Researcher: How does an antibody grip a surface where charged side chains sit among hydrophobic ones, and burying either kind means dealing with the other? The target is an AlpA family phage regulatory protein from Aeromonas, and the binder is an Fv, numbered sequentially along each chain.

Target: MNQKATRSTYIKGAERLHADPHATADVKPSSPAARSYHFLLIREVLALIPVSKTTWYDGIRKGIYPKGYSLGGRSVAWRSCDIEDLMQKLVGGM

Starting binder: VH: EVQLVQSGAEVKKPGASVKVSCKASGYTFTDSAIHWVRQAPGQGLEWIGGIYPADSITFYRRKFQGRVTMTADTSTSTVYMELSSLRSEDTAVYYCARSLLGELYFDYWGQGTLVTVSS VL: DVQVTQSPSSLSASVGDRVTITCRSSESLEYGPNENLLSWYLHKPGKAPQLLIYEASNRASGVPDRFSGSGSGTDFTLTISSLQPEDFATYYCQQDLRVPFTFGQGTKVEIK

In silico complex, binder last:
């Protein structure tokens, strides 16, 4: 089996309180729906949003790109739903 | 043993749609992306797009945007690709292929589905 | 879009020959140290394509050790150290650095 196959990042819907520092993630009481998502690693993100790593992190700092989530330790990932929204925004501007 | 088994050959007229299925087995379906790649007669391989079955997030090659729809049914471990407004240039063998989460190279492929578009 | 171009387009060789196919990318495929996002596939008519090499140099499971990949940045090579009758096929390189994922035009290897 491919060694990289050991990384499952799927997280269902309301589990956005997941991993490390979900601590902030107060779901507003009147928000009944949660989206399904899984975590995309930076390689997958940069394949879908074709910018350099430097440009990506600069964009996060400027509020252009969504911030990532810590998966514990030094691992950072992005919710697939946030990347989908970004892709739709960029396709819409094509 | 990982397997991707596709639906049978299709013959269509210009302007119609085709829907090709790809049934996965031998692994956890939601731990992957499924991509579609086609090969027209005498041509090389052309990537069409992909889908993450876990949440149905899709990403399409720009030239197919608006004509292709990919869906996944986790209860049957099956991905579908529908291509609409068919033209003769869409005649090709269509393959589904798997990439594991975190990777985007294709480690297992389906057997291919010939779609023929002719008057 | 990232373009990848193979050379040669076709070749003829005898069983036992060493065969070399090159792939050149229009942009560097280096994602990180020793991580070059280029794969090689073998394709025979009527069959599914088969992954041979991923990330430039890693042999996929079940692929004989006569197949090896090398290169970095923009220049990559697939080598078959001793060509066998079952290696008669078309070979494709593919980049997966960013969408759209693109394939080389293919190299047809014919056995004399």
């Amino acid at each position: 089996m491919n060694q990289k196959a050991t990384r499952s990042t799927y997280i269902k819907g309301a589990e956005r309180l997941h991993a490390d520092p979900h601590a902030t993630a107060d779901v507003k009481p009147s928000s009944p729906a949660a989206r399904s998502y899984h975590f995309l690693l930076i390689r997958e993100v940069l394949a879908l949003i074709p910018v350099s790593k430097t440009t990506w992190y600069d964009g996060i700092r400027k509020g252009i790109y969504p911030k990532g989530y810590s998966l514990g330790g030094r691992s950072v990932a992005w919710r697939s739903c946030d990347i989908e929204d970004l892709m739709q925004k960029l396709v819409g501007g094509m | 043993e990982v397997q991707l088994v596709q639906s049978g050959a299709e013959v269509k007229k210009p302007g119609a749609s085709v829907k090709v299925s790809c049934k996965a087995s031998g692994y956890t379906f939601t731990d992957s992306a499924i991509h579609w790649v086609r090969q027209a007669p005498g041509q090389g391989l052309e990537w069409i797009g992909g889908i993450y079955p876990a949440d149905s997030i899709t990403f399409y090659r720009r030239k197919f945007q608006g004509r292709v729809t990919m869906t996944a049914d986790t209860s049957t471990s099956t991905v579908y690709m529908e291509l609409s407004s068919l033209r003769s240039e869409d005649t090709a063998v269509y393959y589904c292929a798997r990439s594991l989460l975190g990777e985007l190279y294709f480690d297992y492929w389906g057997q291919g589905t010939l779609v023929t578009v002719s008057s | 879009d990232v373009q990848v171009t193979q050379s040669p387009s076709s070749l003829s060789a005898s069983v036992g020959d060493r065969v070399t196919i090159t792939c050149r990318s229009s942009e560097s495929l280096e994602y990180g140290p020793n991580e070059n996002l280029l794969s090689w596939y073998l394709h025979k008519p009527g069959k599914a394509p088969q992954l041979l090499i991923y990330e430039a140099s890693n042999r996929a499971s079940g692929v004989p050790d006569r197949f090896s990949g090398s290169g970095s940045g923009t220049d990559f090579t697939l080598t078959i150290s001793s060509l066998q009758p079952e290696d008669f096929a078309t070979y494709y390189c593919q980049q997966d650095l960013r969408v759209p994922f693109t394939f080389g035009q293919g190299t047809k290897v014919e056995i004399k």

Modeller: All structures and binding changes here are computed, without confirmation by measurement. Each variant is compared with the parent sequence, the best design so far.

Researcher: Heavy-chain Y52 touches target H38 and L40 and hydrogen-bonds to E44; light-chain Y31 contacts target R43 and bonds to its backbone. Do Y52→N and Y31→Q make the binder stickier?

Modeller: No, it is predicted to be far less sticky. No reliable pose emerges; losing aromatic surface may be responsible.

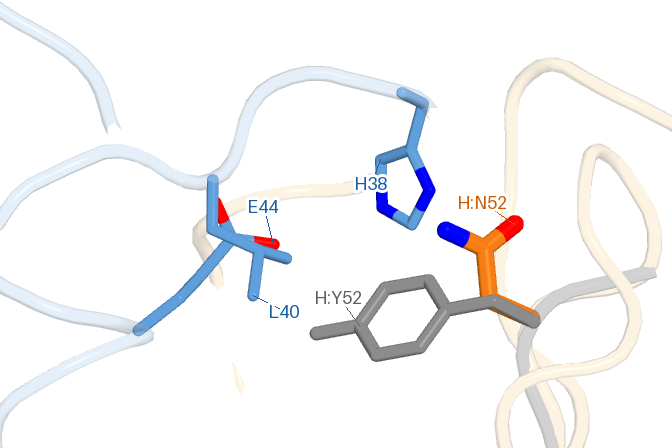
Heavy-chain Y52→N overlaid on the parent pose, with the old side chain gray, the new orange, and target H38, L40 and E44 blue. In every panel, a dashed line is a polar contact in that particular model; a bond that most other predictions lack is treated as absent in the text.

Researcher: Do heavy-chain L100→V and G102→A with light-chain R98→E improve affinity? L100 has no steady contact, G102's backbone bonds to target E44, and R98 touches target P50.

Modeller: No, predicted affinity drops sharply. Without a dependable pose, the cause stays unclear.

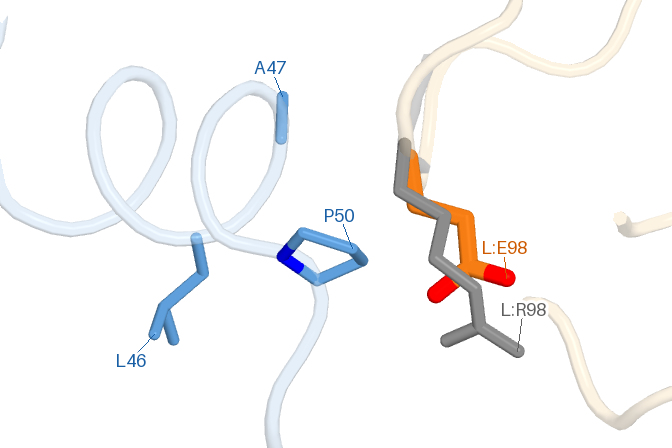
Light-chain R98→E overlaid on the parent pose, near target L46, A47 and P50.

Researcher: Heavy-chain I57 rests against target E84. Is I57→M a gain-of-binding substitution?

Modeller: Yes, it gains predicted binding and joins the parent sequence. Methionine reaches target H38, L40 and S80 as well as E84, probably helped by its longer, flexible chain. That apparently outweighs losing the salt bridge between heavy-chain E103 and target R7.

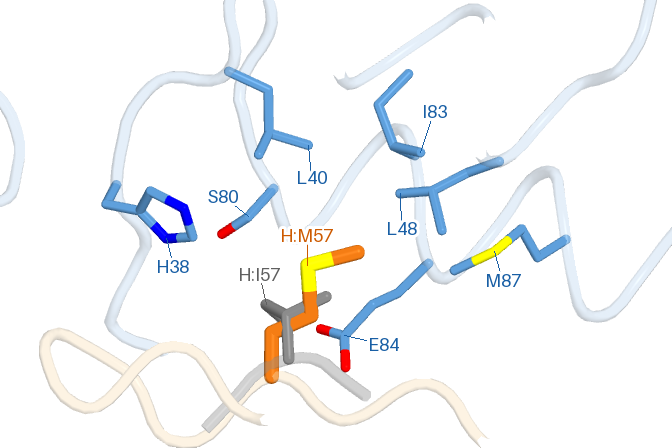
Heavy-chain I57→M among target H38, L40, S80 and E84.

Researcher: Heavy-chain A54 touches target H38, while heavy-chain Y105 has no steady contact. Do A54→W and Y105→T give a better binder?

Modeller: No, a far poorer one is predicted, with no trustworthy pose. Tryptophan may crowd the interface, or Y105 may support its loop.

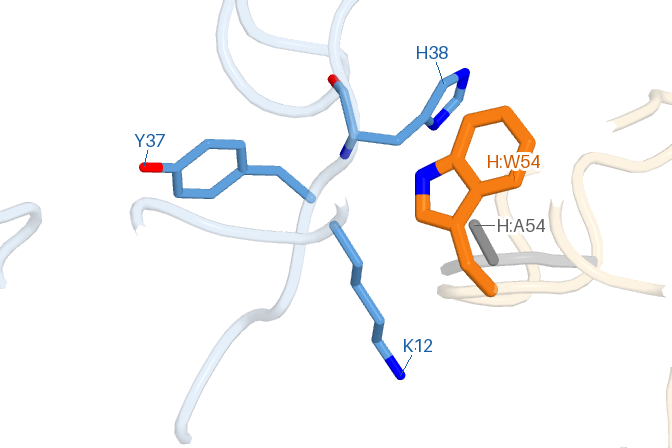
Heavy-chain A54→W overlaid on the parent pose, near target K12, Y37 and H38.

Researcher: Do heavy-chain E103→K and light-chain G32→D make it stickier? E103 forms salt bridges with target K4 and R43; G32 has no stable partner.

Modeller: Yes, it is modelled as stickier, and both carry forward. D32 forms a salt bridge with target K53, and heavy-chain L101 now touches target T9. These gains plausibly offset the lost bridges, K103's like charge near target R43, and light-chain Y31's lost hydrogen bond.

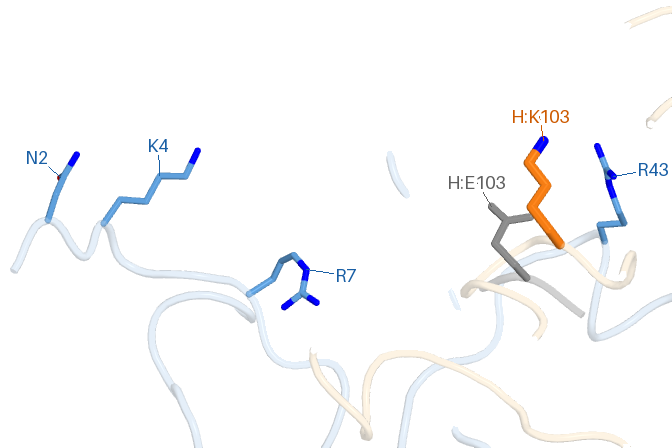
Heavy-chain E103→K near target K4, R7 and R43.

Researcher: Heavy-chain F59 lies against target L48, and light-chain F101 against target A47. Do F59→W and F101→Y improve affinity?

Modeller: No, computed affinity falls steeply, and the pose is unresolved. These hydrophobic contacts may not accommodate extra bulk or polarity.

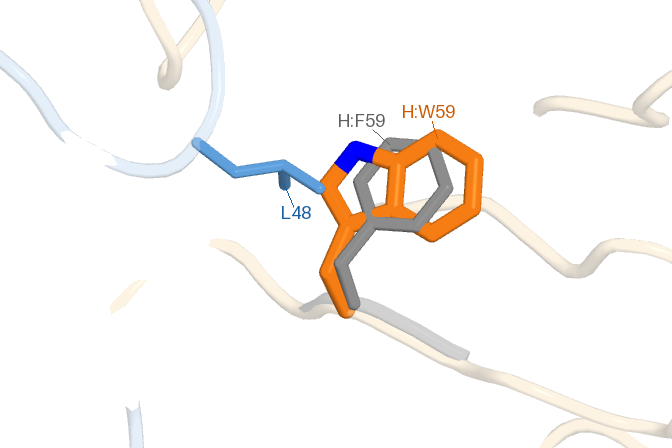
Heavy-chain F59→W beside target L48.

Researcher: Light-chain R98 touches target A47 and P50. Does R98→G gain binding?

Modeller: No, it loses predicted binding. Glycine only grazes A47, and heavy-chain L101 leaves target T9. Arginine's long side chain probably supplies useful packing.

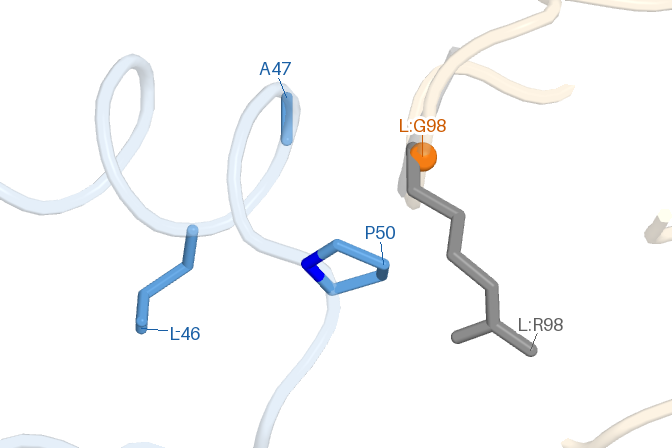
Light-chain R98→G near target L46, A47 and P50.

Researcher: Is a variant with heavy-chain D55→T and light-chain Y31→F and L37→M the better binder? D55 touches target Y37 and hydrogen-bonds to H38 and S80. Y31 contacts target R43 and K53; L37 also meets R43.

Modeller: Yes, it is predicted to be better and becomes the parent sequence. T55 contacts target Y10, S36, Y37 and H38, bonding only to H38. F31 adds target I42 and L46, while M37 stays on R43. Phenylalanine may suit those hydrophobic neighbours, though this variant cannot apportion credit.

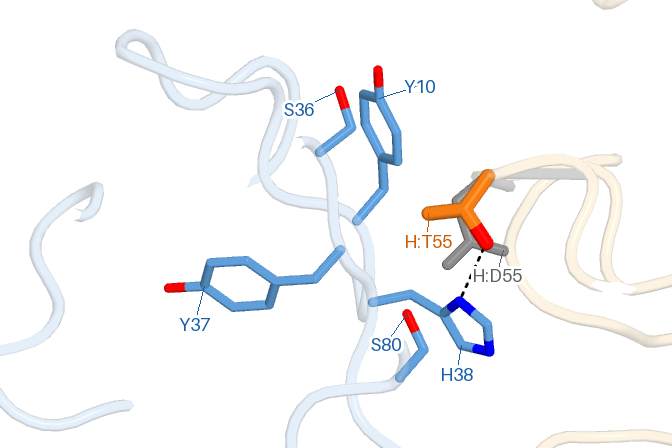
Heavy-chain D55→T among target Y10, S36, Y37, H38 and S80.

Researcher: Heavy-chain L104 touches target E44, and light-chain D32 pairs with target K53. Do L104→Y and D32→E make it stickier?

Modeller: No, it is predicted to be much less sticky, with no reliable pose. Both side chains grow, so either might spoil a close fit.

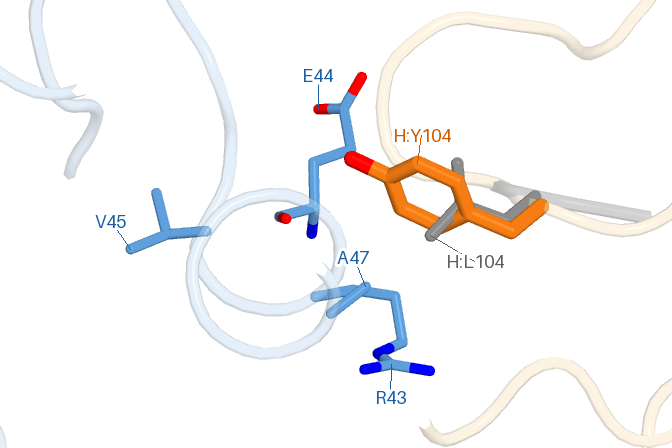
Heavy-chain L104→Y overlaid on the parent pose, near target R43, E44 and A47.

Researcher: Heavy-chain L101 touches target T9. Does L101→H improve affinity?

Modeller: No, predicted affinity is about steady, so leucine stays. Histidine keeps T9 and adds target L41, apparently without net benefit.

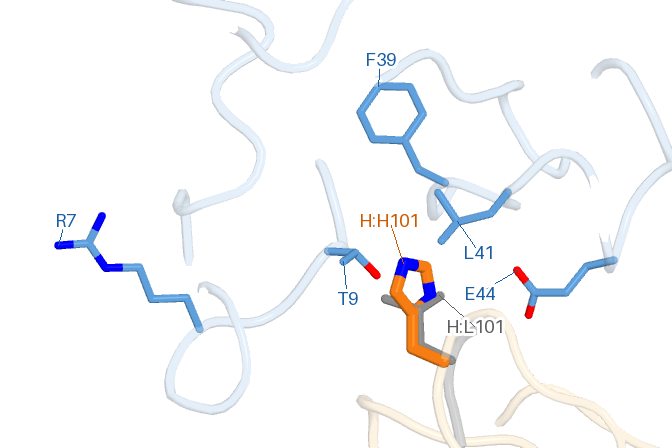
Heavy-chain L101→H near target T9 and L41.

Researcher: Light-chain D96 holds target R43 by a salt bridge and a backbone hydrogen bond. Light-chain V99 touches target L48 and bonds backbone-to-backbone with A47. Do D96→N and V99→W gain binding?

Modeller: No, the predicted loss is large. N96 has no steady contact, while W99 keeps the backbone bond and leans on A47. Removing R43's acidic partner is a plausible cause, though tryptophan's bulk may contribute.

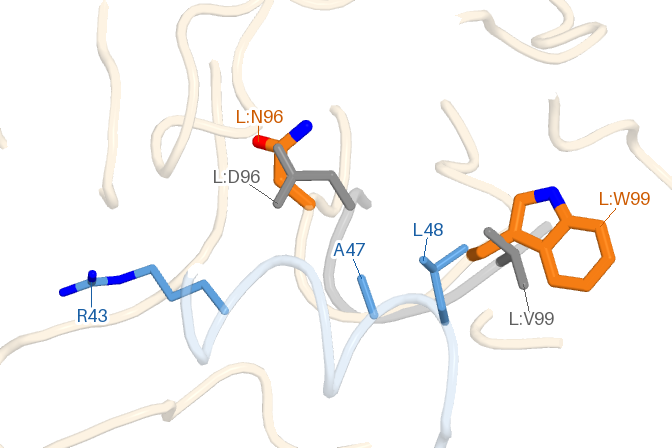
Light-chain D96→N and V99→W near target R43, A47 and L48.

Researcher: Do heavy-chain A54→G and T55→N with light-chain V99→Y give a better binder? A54 and T55 both touch target Y10 and H38; V99 meets target A47 and L48.

Modeller: No, a much poorer one is predicted. G54 merely brushes target S36, N55 bonds to target H38 and S80, and Y99 retains valine's partners. The pose shifts and heavy-chain Y52 loses its bond to target E44, suggesting wider disruption.

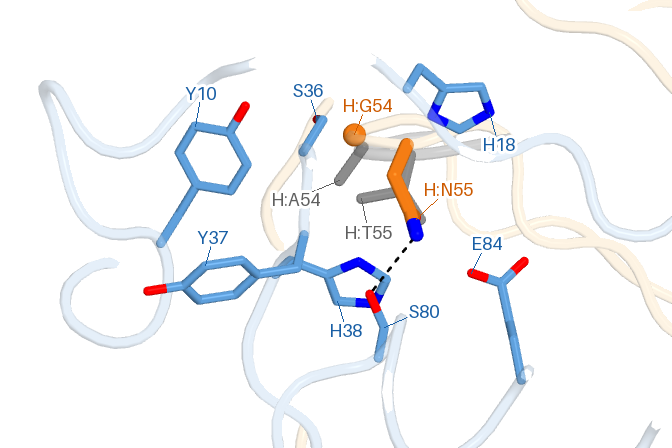
Heavy-chain A54→G and T55→N near target Y10, S36, H38 and S80.

Researcher: Do heavy-chain A54→Q and M57→F make it stickier? A54 touches target Y10 and H38; M57 spans target H38, L40, S80, I83 and E84.

Modeller: No, it is modelled as about equally sticky, and neither is kept. Q54 loses Y10, while F57 trades L40 and I83 for target L48. The changes may roughly balance.

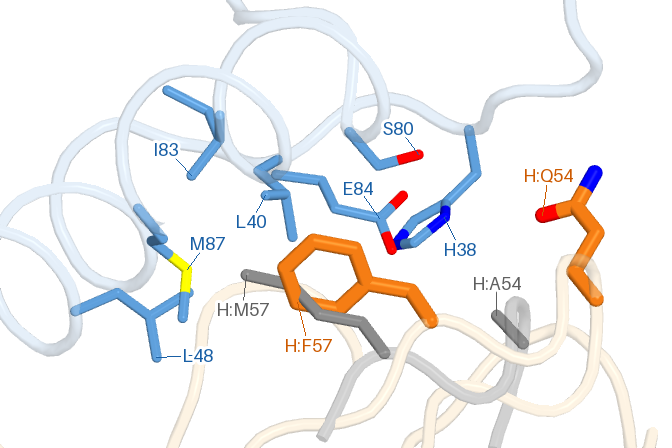
Heavy-chain A54→Q and M57→F among target H38, L40, L48, S80 and E84.

Researcher: Heavy-chain Y52 engages target H38, L40 and E44, and light-chain L97's backbone bonds to target R43. Do Y52→L and L97→I improve affinity?

Modeller: No, predicted affinity drops greatly. Both replacements make only glancing contact, and heavy-chain T55 and M57 loosen their hold on target H38. Tyrosine may organize this patch, but it is not changed alone.

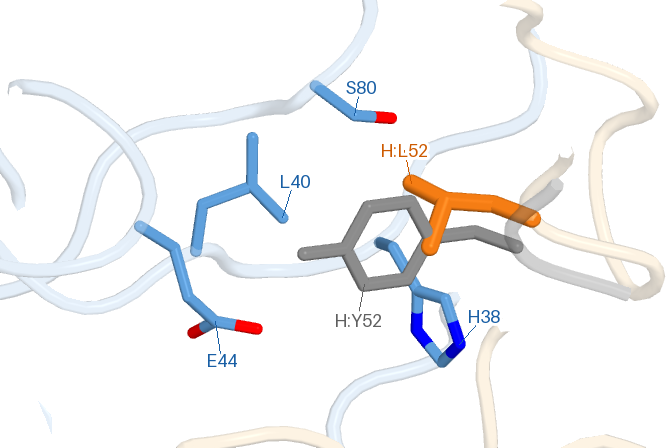
Heavy-chain Y52→L near target H38, L40, E44 and S80.

Researcher: Heavy-chain T55 contacts target Y10 and S36 through H38; light-chain V99 meets target A47 and L48. Is T55→F with V99→L a gain-of-binding variant?

Modeller: No, it loses much predicted binding. L99 preserves valine's contacts and F55 touches target H38 and S80, but the pose shifts. Heavy-chain Y52 and M57 both leave H38, which probably matters.

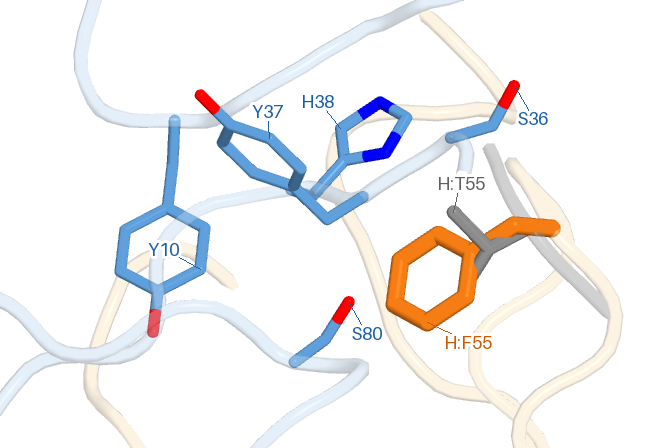
Heavy-chain T55→F near target Y10, Y37, H38 and S80.

Researcher: Starting from those same threonine contacts, does heavy-chain T55→F alone give a better binder?

Modeller: No, it is predicted to be poorer. F55 touches target S36 through H38 without a hydrogen bond, and both it and heavy-chain A54 lose target Y10. A small polar residue seems preferable. The milder loss suggests light-chain V99→L adds harm in the pair.

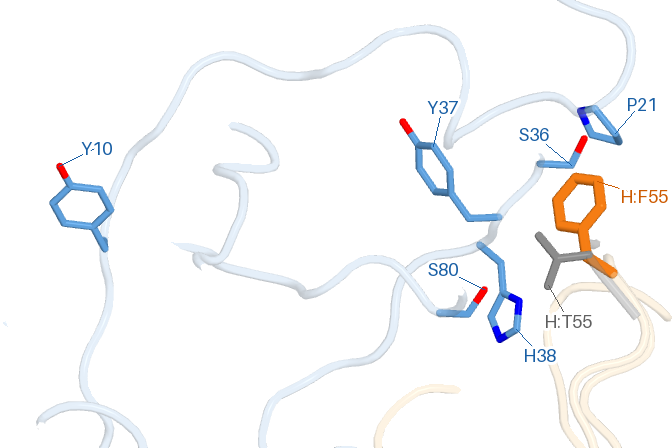
Heavy-chain T55→F alone, near target Y10, S36, Y37 and H38.

Researcher: Heavy-chain T55 touches target Y10 and bonds to H38. Does T55→D make it stickier?

Modeller: No, it is predicted to be about equally sticky, so threonine stays. Aspartate loses Y10 but adds bonds to target S80 and H38's backbone, apparently an even trade. The earlier gain therefore probably owes more to light-chain Y31→F, L37→M or both.

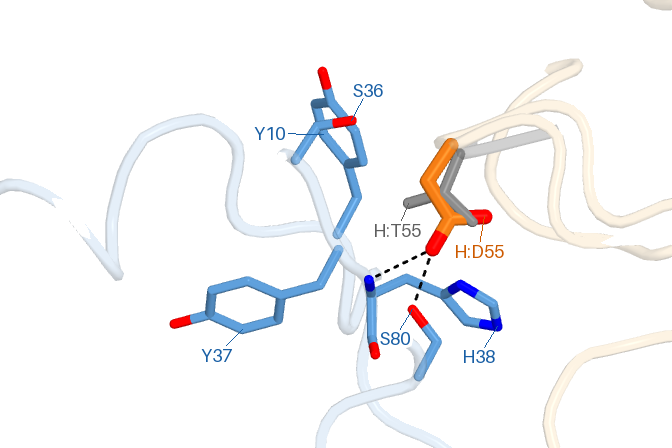
Heavy-chain T55→D near target Y10, H38 and S80.

Researcher: Which design is best overall?

Modeller: The one carrying heavy-chain D55→T, I57→M and E103→K with light-chain Y31→F, G32→D and L37→M. It is predicted to bind far better than the start, with a confidently modelled interface.

Final binder: VH: EVQLVQSGAEVKKPGASVKVSCKASGYTFTDSAIHWVRQAPGQGLEWIGGIYPATSMTFYRRKFQGRVTMTADTSTSTVYMELSSLRSEDTAVYYCARSLLGKLYFDYWGQGTLVTVSS VL: DVQVTQSPSSLSASVGDRVTITCRSSESLEFDPNENMLSWYLHKPGKAPQLLIYEASNRASGVPDRFSGSGSGTDFTLTISSLQPEDFATYYCQQDLRVPFTFGQGTKVEIK

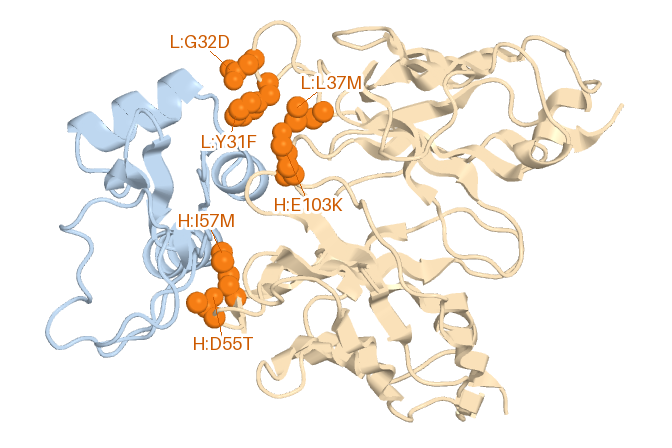
The final complex, with the target pale blue, the binder pale orange, and side chains differing from the start as orange spheres.

Researcher: What does this target want from a binder?

Modeller: On the heavy chain, the predictions favor close packing around target H38 and L40: tyrosine at 52, a small hydrogen-bonding residue at 55, and methionine, or possibly phenylalanine, at 57. Heavy-chain Y52 and G102's backbone give target E44 its hydrogen bonds.

On the light chain, they favor aspartates at 32 and 96, facing target K53 and R43, with hydrophobic residues at 31 and 37 alongside. Light-chain R98, V99 and F101, with heavy-chain F59, cover target A47, L48 and P50.

They disfavor phenylalanine at heavy-chain 55 and glycine at light-chain 98. Variants that shrink heavy-chain Y52, neutralize light-chain D96 or enlarge light-chain V99 also fare badly, although those warnings rest on combined substitutions.